The target was the 50S ribosomal protein L7ae from Bacillota, possibly represented by a single domain, and the binder was a nanobody (VHH).

Target sequence: MSKIGAYVGLAQRSGSVLYGEDIICEKKNLAKVVLVSSTATDKYKERILKKMSCPVYIVDGLGEALHREGVNAIAITNDNLAKAVVGVLR

Starting nanobody: QVQLQESGGGLVQTGGSLRLSCKASGRTSGILVMAWSRQAPGKQREFVASILSIGDRTYYSGSVKGRFTVSRDNAKETVYLQMNDLKPEDSAVYYCAANPYYRGPYYIPEDAYWGRGTQVTVSS

Predicted structure:
Amino acid sequence: MSKIGAYVGLAQRSGSVLYGEDIICEKKNLAKVVLVSSTATDKYKERILKKMSCPVYIVDGLGEALHREGVNAIAITNDNLAKAVVGVLR
Amino acid sequence: QVQLQESGGGLVQTGGSLRLSCKASGRTSGILVMAWSRQAPGKQREFVASILSIGDRTYYSGSVKGRFTVSRDNAKETVYLQMNDLKPEDSAVYYCAANPYYRGPYYIPEDAYWGRGTQVTVSS
């Protein structure tokens, strides 16, 4: 399991995840932390960084943690789960 | 888990130049932002400049923009601050900071990894 997988899984099961740049930006006031895939292009990463006011992390293994392909970014919308994920990334 | 070592400080005349270096070691692969701040005696620490590990994104405080340039050498795990046209107001201890996330162009969290600082003194 990836470093973040357990907490990302809990966020998914509790409905606390926004998937993809468009939804994250549309509902950015709900985002407590954003995770961007390390495999995303630099342009994608920069675009997300410019748009968000919450902490943004670049992470390995995002697709594996989500059990989904083709997702380059998520936001976690729950404070406690966001803190838990950040704790693993520090 | 990340250690930062600043160097390059010293005494310089008004109008002169200095180049500061910040060497990172330890678990550096997770660093997203490297930044410089400074603190003069009796003043609050203030943001100077930052550089992201992705792209060529750099950010500067208004007081240094146009005079200071931050740059990065990834092979050496080193960030530089080129300081030109120095003024007495630039005298301070300059600190390097590193953190694994981004939260805007001018943000350096208190819980970032910090170096020990290097003194810059600009004489009139």

The site comprised a helix bearing target Lys45, Glu46 and Leu49, the loop and strand from Ser53 to Ile58, and the C-terminal Arg90. Numbering was sequential along each chain, with no antibody scheme applied. Nothing was measured experimentally; all structures and effects on binding were model predictions. Each design was built on and compared with the baseline, the best design up to that point, initially the starting nanobody.

The first design combined Tyr101→Leu + Arg103→Gly + Tyr113→Arg in CDR3. Tyr101 had rested against target Pro55 and Tyr57, Arg103 had contacted target Pro55 and hydrogen-bonded to the Ser53 backbone, and Tyr113 had grazed target Arg90. The design came out far behind in the prediction. It could not be placed reliably, perhaps because the packing around target Pro55 had been stripped back.

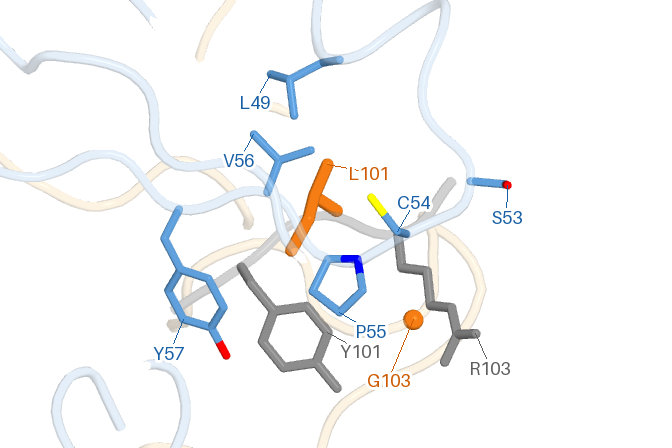
Tyr101→Leu + Arg103→Gly beside target Leu49 and Ser53 to Tyr57, with old side chains in gray, new ones in orange and target residues in blue. Here and below, any dashes link polar atoms that lie close in one sampled model; the text counts only contacts that most of the models share.

Arg57→Tyr replaced a CDR2 residue lying near the like charge of target Lys50. Predicted binding was worse, and the binding mode became uncertain. Removing an apparent repulsion had not helped, which suggested that the arginine contributed something not evident in its starting contacts.

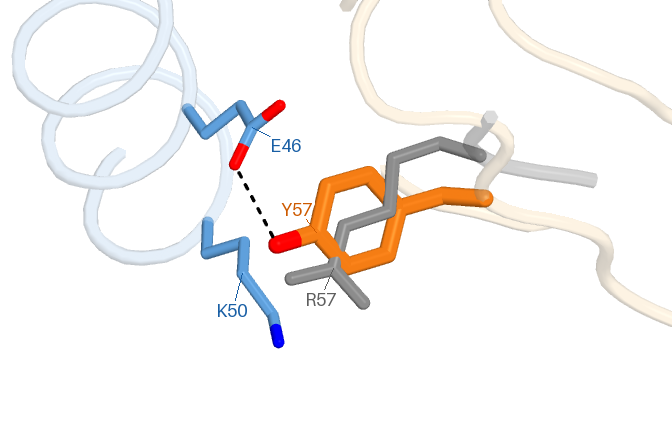
Arg57→Tyr with target Glu46 and Lys50.

Arg103→Lys altered the side chain that met target Pro55 and the Ser53 backbone. This design came out ahead in the prediction and became the baseline. Lysine retained the positive charge and the Pro55 packing but lost the hydrogen bond, which therefore appeared dispensable. These contacts did not explain the gain.

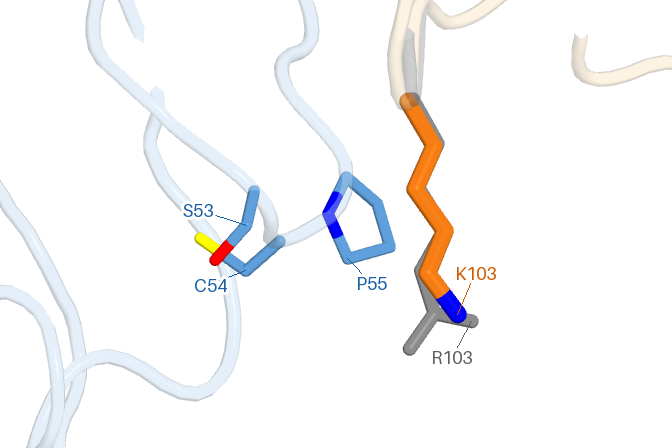
Arg103→Lys with target Ser53, Cys54 and Pro55.

Gly55→Pro + Tyr101→Trp changed a CDR2 glycine that skimmed target Asp42 and Glu46, together with the ring lying on target Pro55 and Tyr57. The pair was predicted to bind far worse. No dependable complex emerged; proline may have strained the loop, or tryptophan may have been too large.

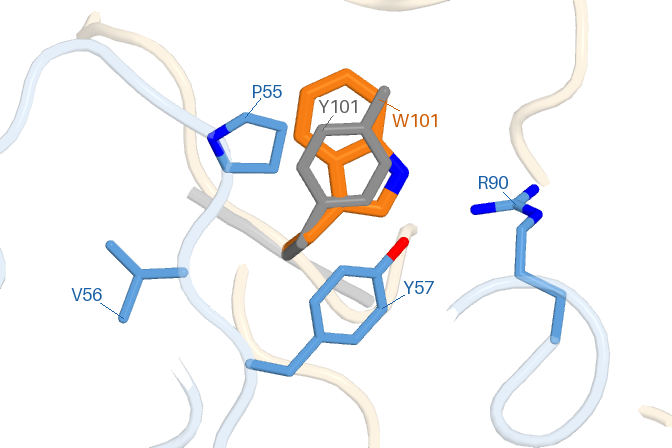
Tyr101→Trp with target Pro55, Val56, Tyr57 and Arg90.

In Ile54→Asn + Tyr113→Asp, the isoleucine had nestled among target Asp42, Lys45, Glu46 and Ile58, whereas the tyrosine had no persistent partner. The prediction put this design far behind, with its position on the target unresolved. A polar amide probably replaced the hydrophobic packing of Ile54 poorly, although the added acid could also have contributed.

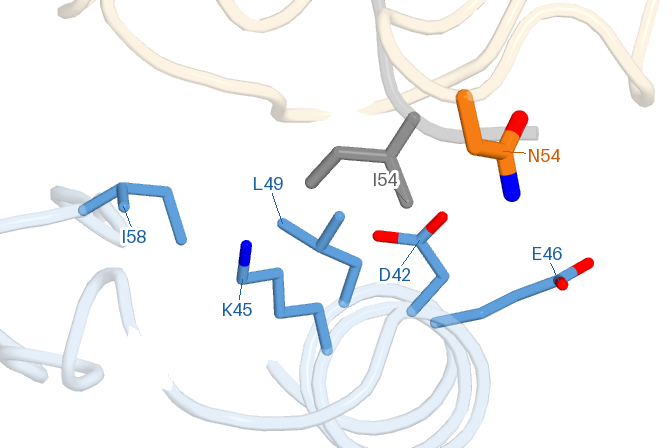
Ile54→Asn with target Asp42, Lys45, Glu46, Leu49 and Ile58.

Leu32→Val + Ile54→His + Arg57→Trp involved the same isoleucine, a CDR1 leucine touching target Ile58, and an arginine that in this baseline formed a salt bridge with target Glu46 while remaining near Lys50. Much worse binding was predicted. The model found no convincing arrangement, plausibly because aliphatic packing and a charge pair were disturbed together.

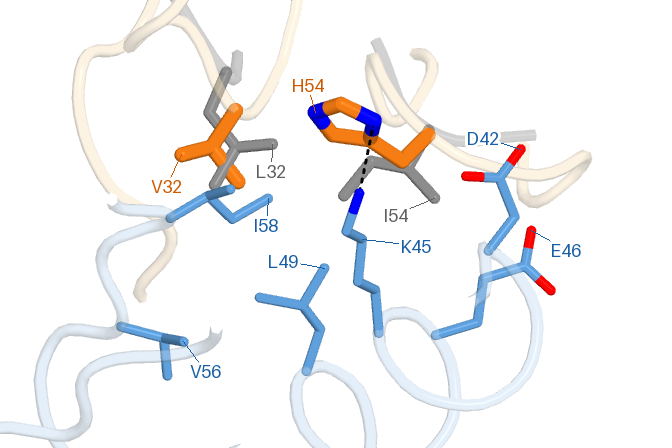
Leu32→Val + Ile54→His with target residues including Lys45, Leu49 and Ile58.

Leu52→Ile + Arg57→Gly + Tyr113→Leu replaced a leucine that brushed target Leu49, the arginine paired with target Glu46, and a tyrosine without lasting contacts. It came out behind in the prediction. Positions 52 and 113 behaved as before, but Gly57 scarcely reached target Glu46, making the lost salt bridge the likeliest cause.

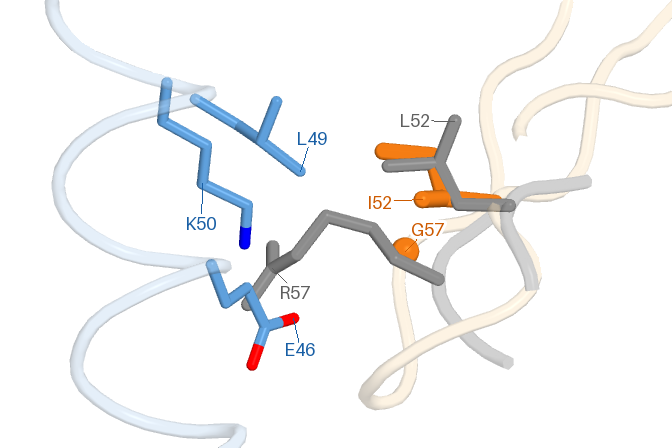
Leu52→Ile + Arg57→Gly with target Glu46, Leu49 and Lys50.

Leu52→Ile + Ile54→Val + Gly55→Tyr changed the isoleucine set between the target helix and Ile58, and two neighbors in marginal contact with that helix. This design was predicted to bind worse. Tyr55 lay against target Glu46 and Ile52 still grazed target Leu49, but Val54 retained only target Lys45, and binder Lys103 lost its packing against target Pro55. The shorter valine probably filled the space less well.

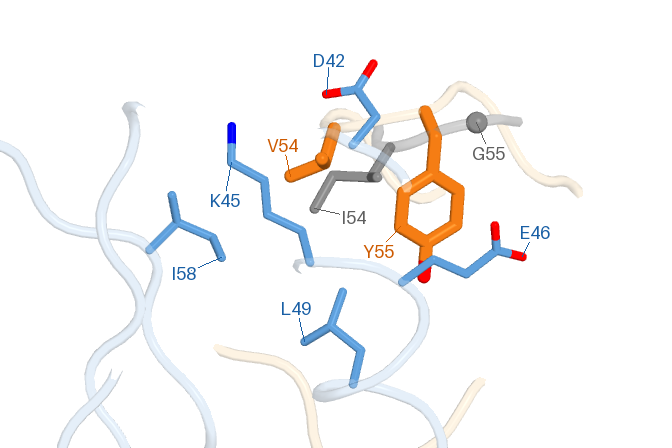
Ile54→Val + Gly55→Tyr with target Asp42, Lys45, Glu46, Leu49 and Ile58.

Lys103→Phe exchanged the lysine resting on target Pro55 for an aromatic residue. The design fell far behind in the prediction and had no well-defined placement. Although aromatic rings often stack on proline, this position seemed to need flexibility, positive charge or both.

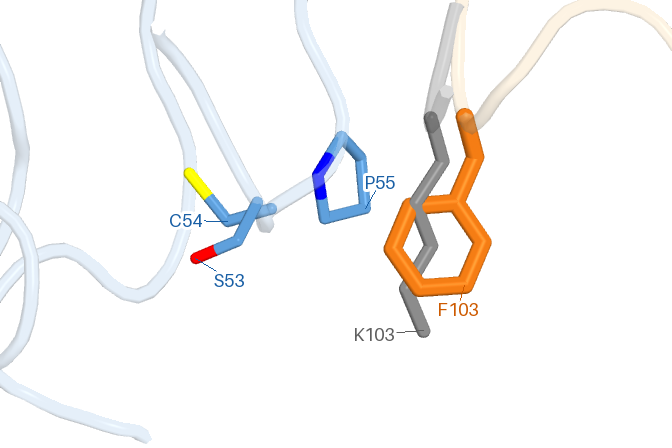
Lys103→Phe with target Ser53, Cys54 and Pro55.

Pro100→Met replaced a CDR3 proline that, in this baseline, only lightly touched target Tyr57 and Arg90. Predicted binding was essentially unchanged, and the baseline was retained. Methionine did pack against target Tyr57, but greater loop flexibility may have offset that contact.

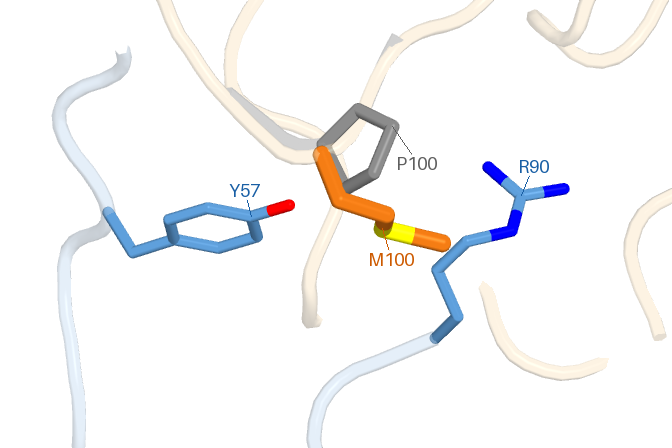
Pro100→Met with target Tyr57 and Arg90.

Gly55→Ser + Pro100→Leu + Tyr101→Phe altered that proline, the glycine near target Asp42 and Glu46, and the tyrosine on target Pro55 and Tyr57. The combination was predicted to bind better, and all three substitutions were carried forward. Ser55 hydrogen-bonded to target Glu46, Leu100 packed against target Tyr57, and Phe101 preserved the ring contacts, although Ile54 lost its packing against target Asp42. The new contacts plausibly outweighed that loss, but no single substitution could be credited.

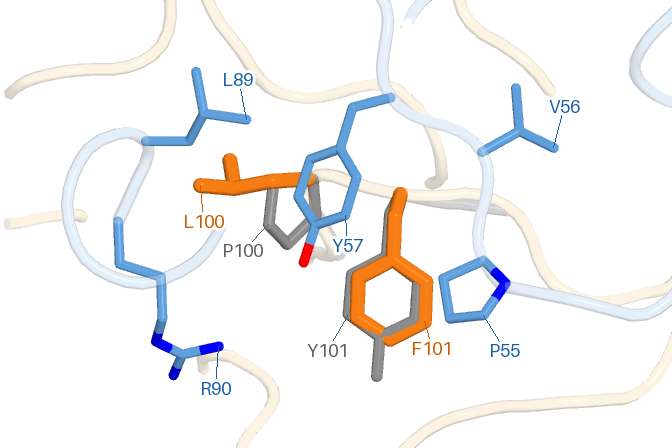
Pro100→Leu + Tyr101→Phe with target Pro55, Val56, Tyr57, Leu89 and Arg90.

Tyr102→Asn + Asp111→Gly followed. Tyr102 had lain against target Leu49 and made a main-chain hydrogen bond with target Val56, while Asp111 had held target Arg90 through a backbone hydrogen bond and a salt bridge. The design came out far behind in the prediction and could not be docked with confidence. Loss of the ring that presumably steadied the backbone pairing, or of the charge pair, could have been responsible.

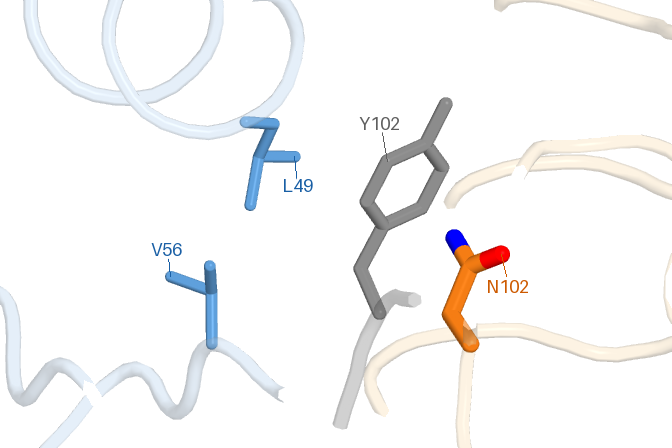
Tyr102→Asn, overlaid on the pose of the earlier design, with target Leu49 and Val56.

Lys103→Thr shortened the side chain contacting target Pro55. Binding was predicted to be far worse. Threonine still packed against that proline, so the contact alone did not explain the result. Taken with the arginine and phenylalanine variants, it suggested a preference for a long, flexible cation.

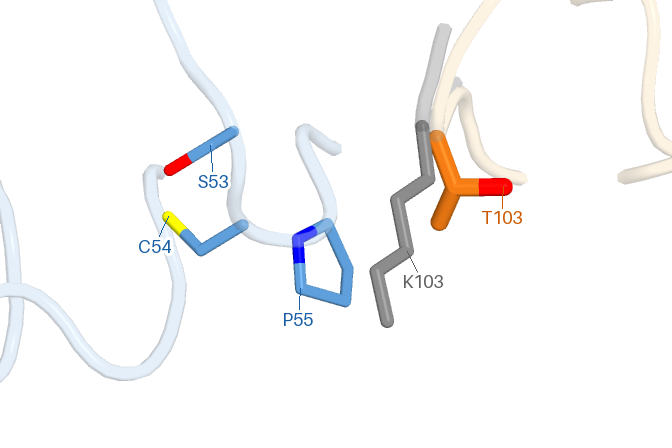
Lys103→Thr with target Ser53, Cys54 and Pro55.

Arg27→Phe + Ser55→Asp replaced a CDR1 arginine near the like-charged target Lys3 and the serine bonded to target Glu46. The prediction placed it far behind the baseline. Phe27 found no stable partner, and Asp55 set a negative charge beside target Glu46, probably trading a hydrogen bond for repulsion.

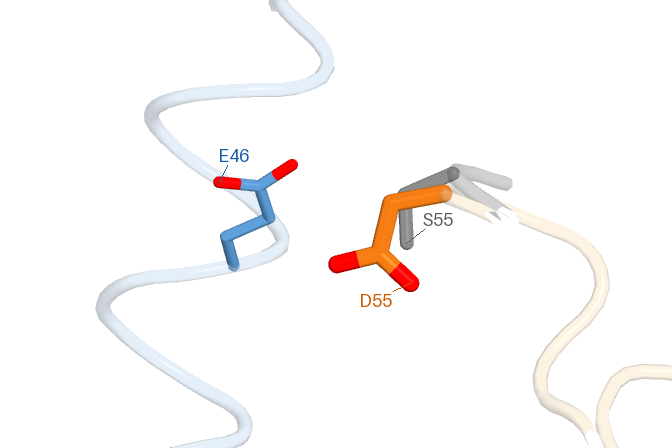
Ser55→Asp with target Glu46.

Ser55→Arg + Asn99→Leu changed the same serine and a CDR3 asparagine with no consistent target contact. This design came out ahead in the prediction and became the baseline. Arg55 formed a salt bridge with target Glu46 and lay along Asp42 and Lys43, while binder Leu52 and Ile54 gained packing against target Leu49 and Asp42, respectively. Charge complementarity was the likeliest explanation, although an indirect effect of Leu99, which still lacked a steady partner, was not excluded.

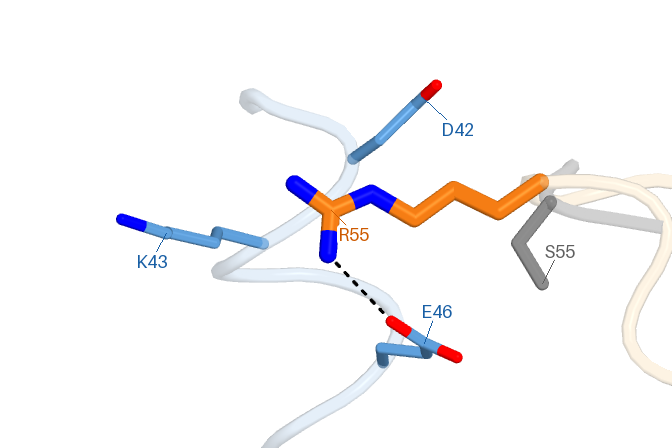
Ser55→Arg with target Asp42, Lys43 and Glu46.

Arg27→Asp + Arg55→Ile + Asp111→Glu altered the arginine newly paired with target Glu46 and two residues then hydrogen-bonded to target Arg90. It was predicted to bind far worse. Ile55 touched target Glu46 without a charge pair, Asp27 disengaged, and Glu111 only grazed target Arg90. Binder Ile54 and Arg57 also lost packing against target Asp42 and Glu46, respectively. Weakened polar contacts in both regions probably contributed.

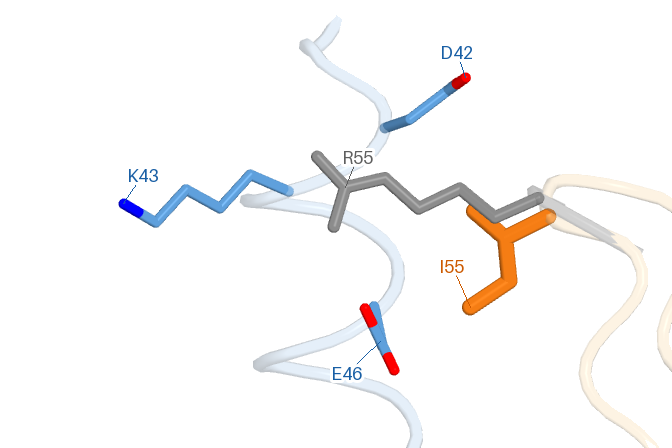
Arg55→Ile with target Asp42, Lys43 and Glu46.

The best design overall carried Gly55→Arg + Asn99→Leu + Pro100→Leu + Tyr101→Phe + Arg103→Lys. It was predicted to bind far better than the starting nanobody, through a confidently modelled interface.

Final nanobody: QVQLQESGGGLVQTGGSLRLSCKASGRTSGILVMAWSRQAPGKQREFVASILSIRDRTYYSGSVKGRFTVSRDNAKETVYLQMNDLKPEDSAVYYCAALLFYKGPYYIPEDAYWGRGTQVTVSS

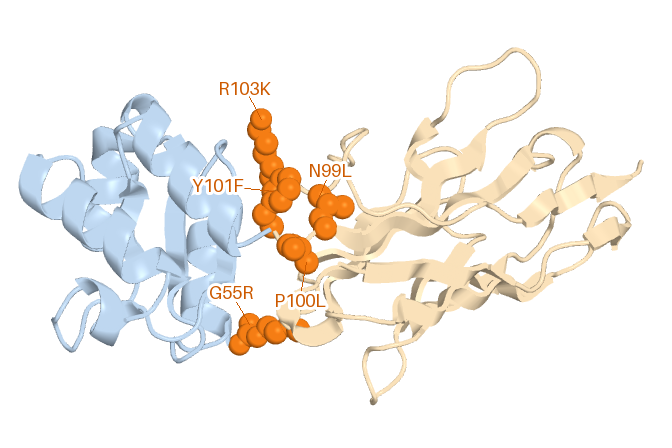
The whole final complex, with the target in pale blue, the binder in pale orange and side chains differing from the start as orange spheres.

Overall, the predictions favored a hydrophobic center bordered by positive side chains. Aliphatic binder residues at 32, 52 and 54 covered target Leu49, Ile58 and the adjoining helix. Phe101 supplied a ring for target Pro55 and Tyr57, and Tyr102 combined packing against target Leu49 with backbone pairing to Val56. Around this center, the favored arrangement had arginines at 55 and 57 facing target Glu46, lysine at 103 beside target Ser53 and Pro55, and Arg27 and Asp111 hydrogen-bonding to target Arg90. Binder position 100 tolerated larger hydrophobic residues. Single substitutions argued against tyrosine at 57 and phenylalanine or threonine at 103. Combined substitutions argued, less directly, against a smaller or polar residue at 54, an acid at 55, leucine or tryptophan at 101, and loss of the ring at 102 or of the contacts with target Arg90.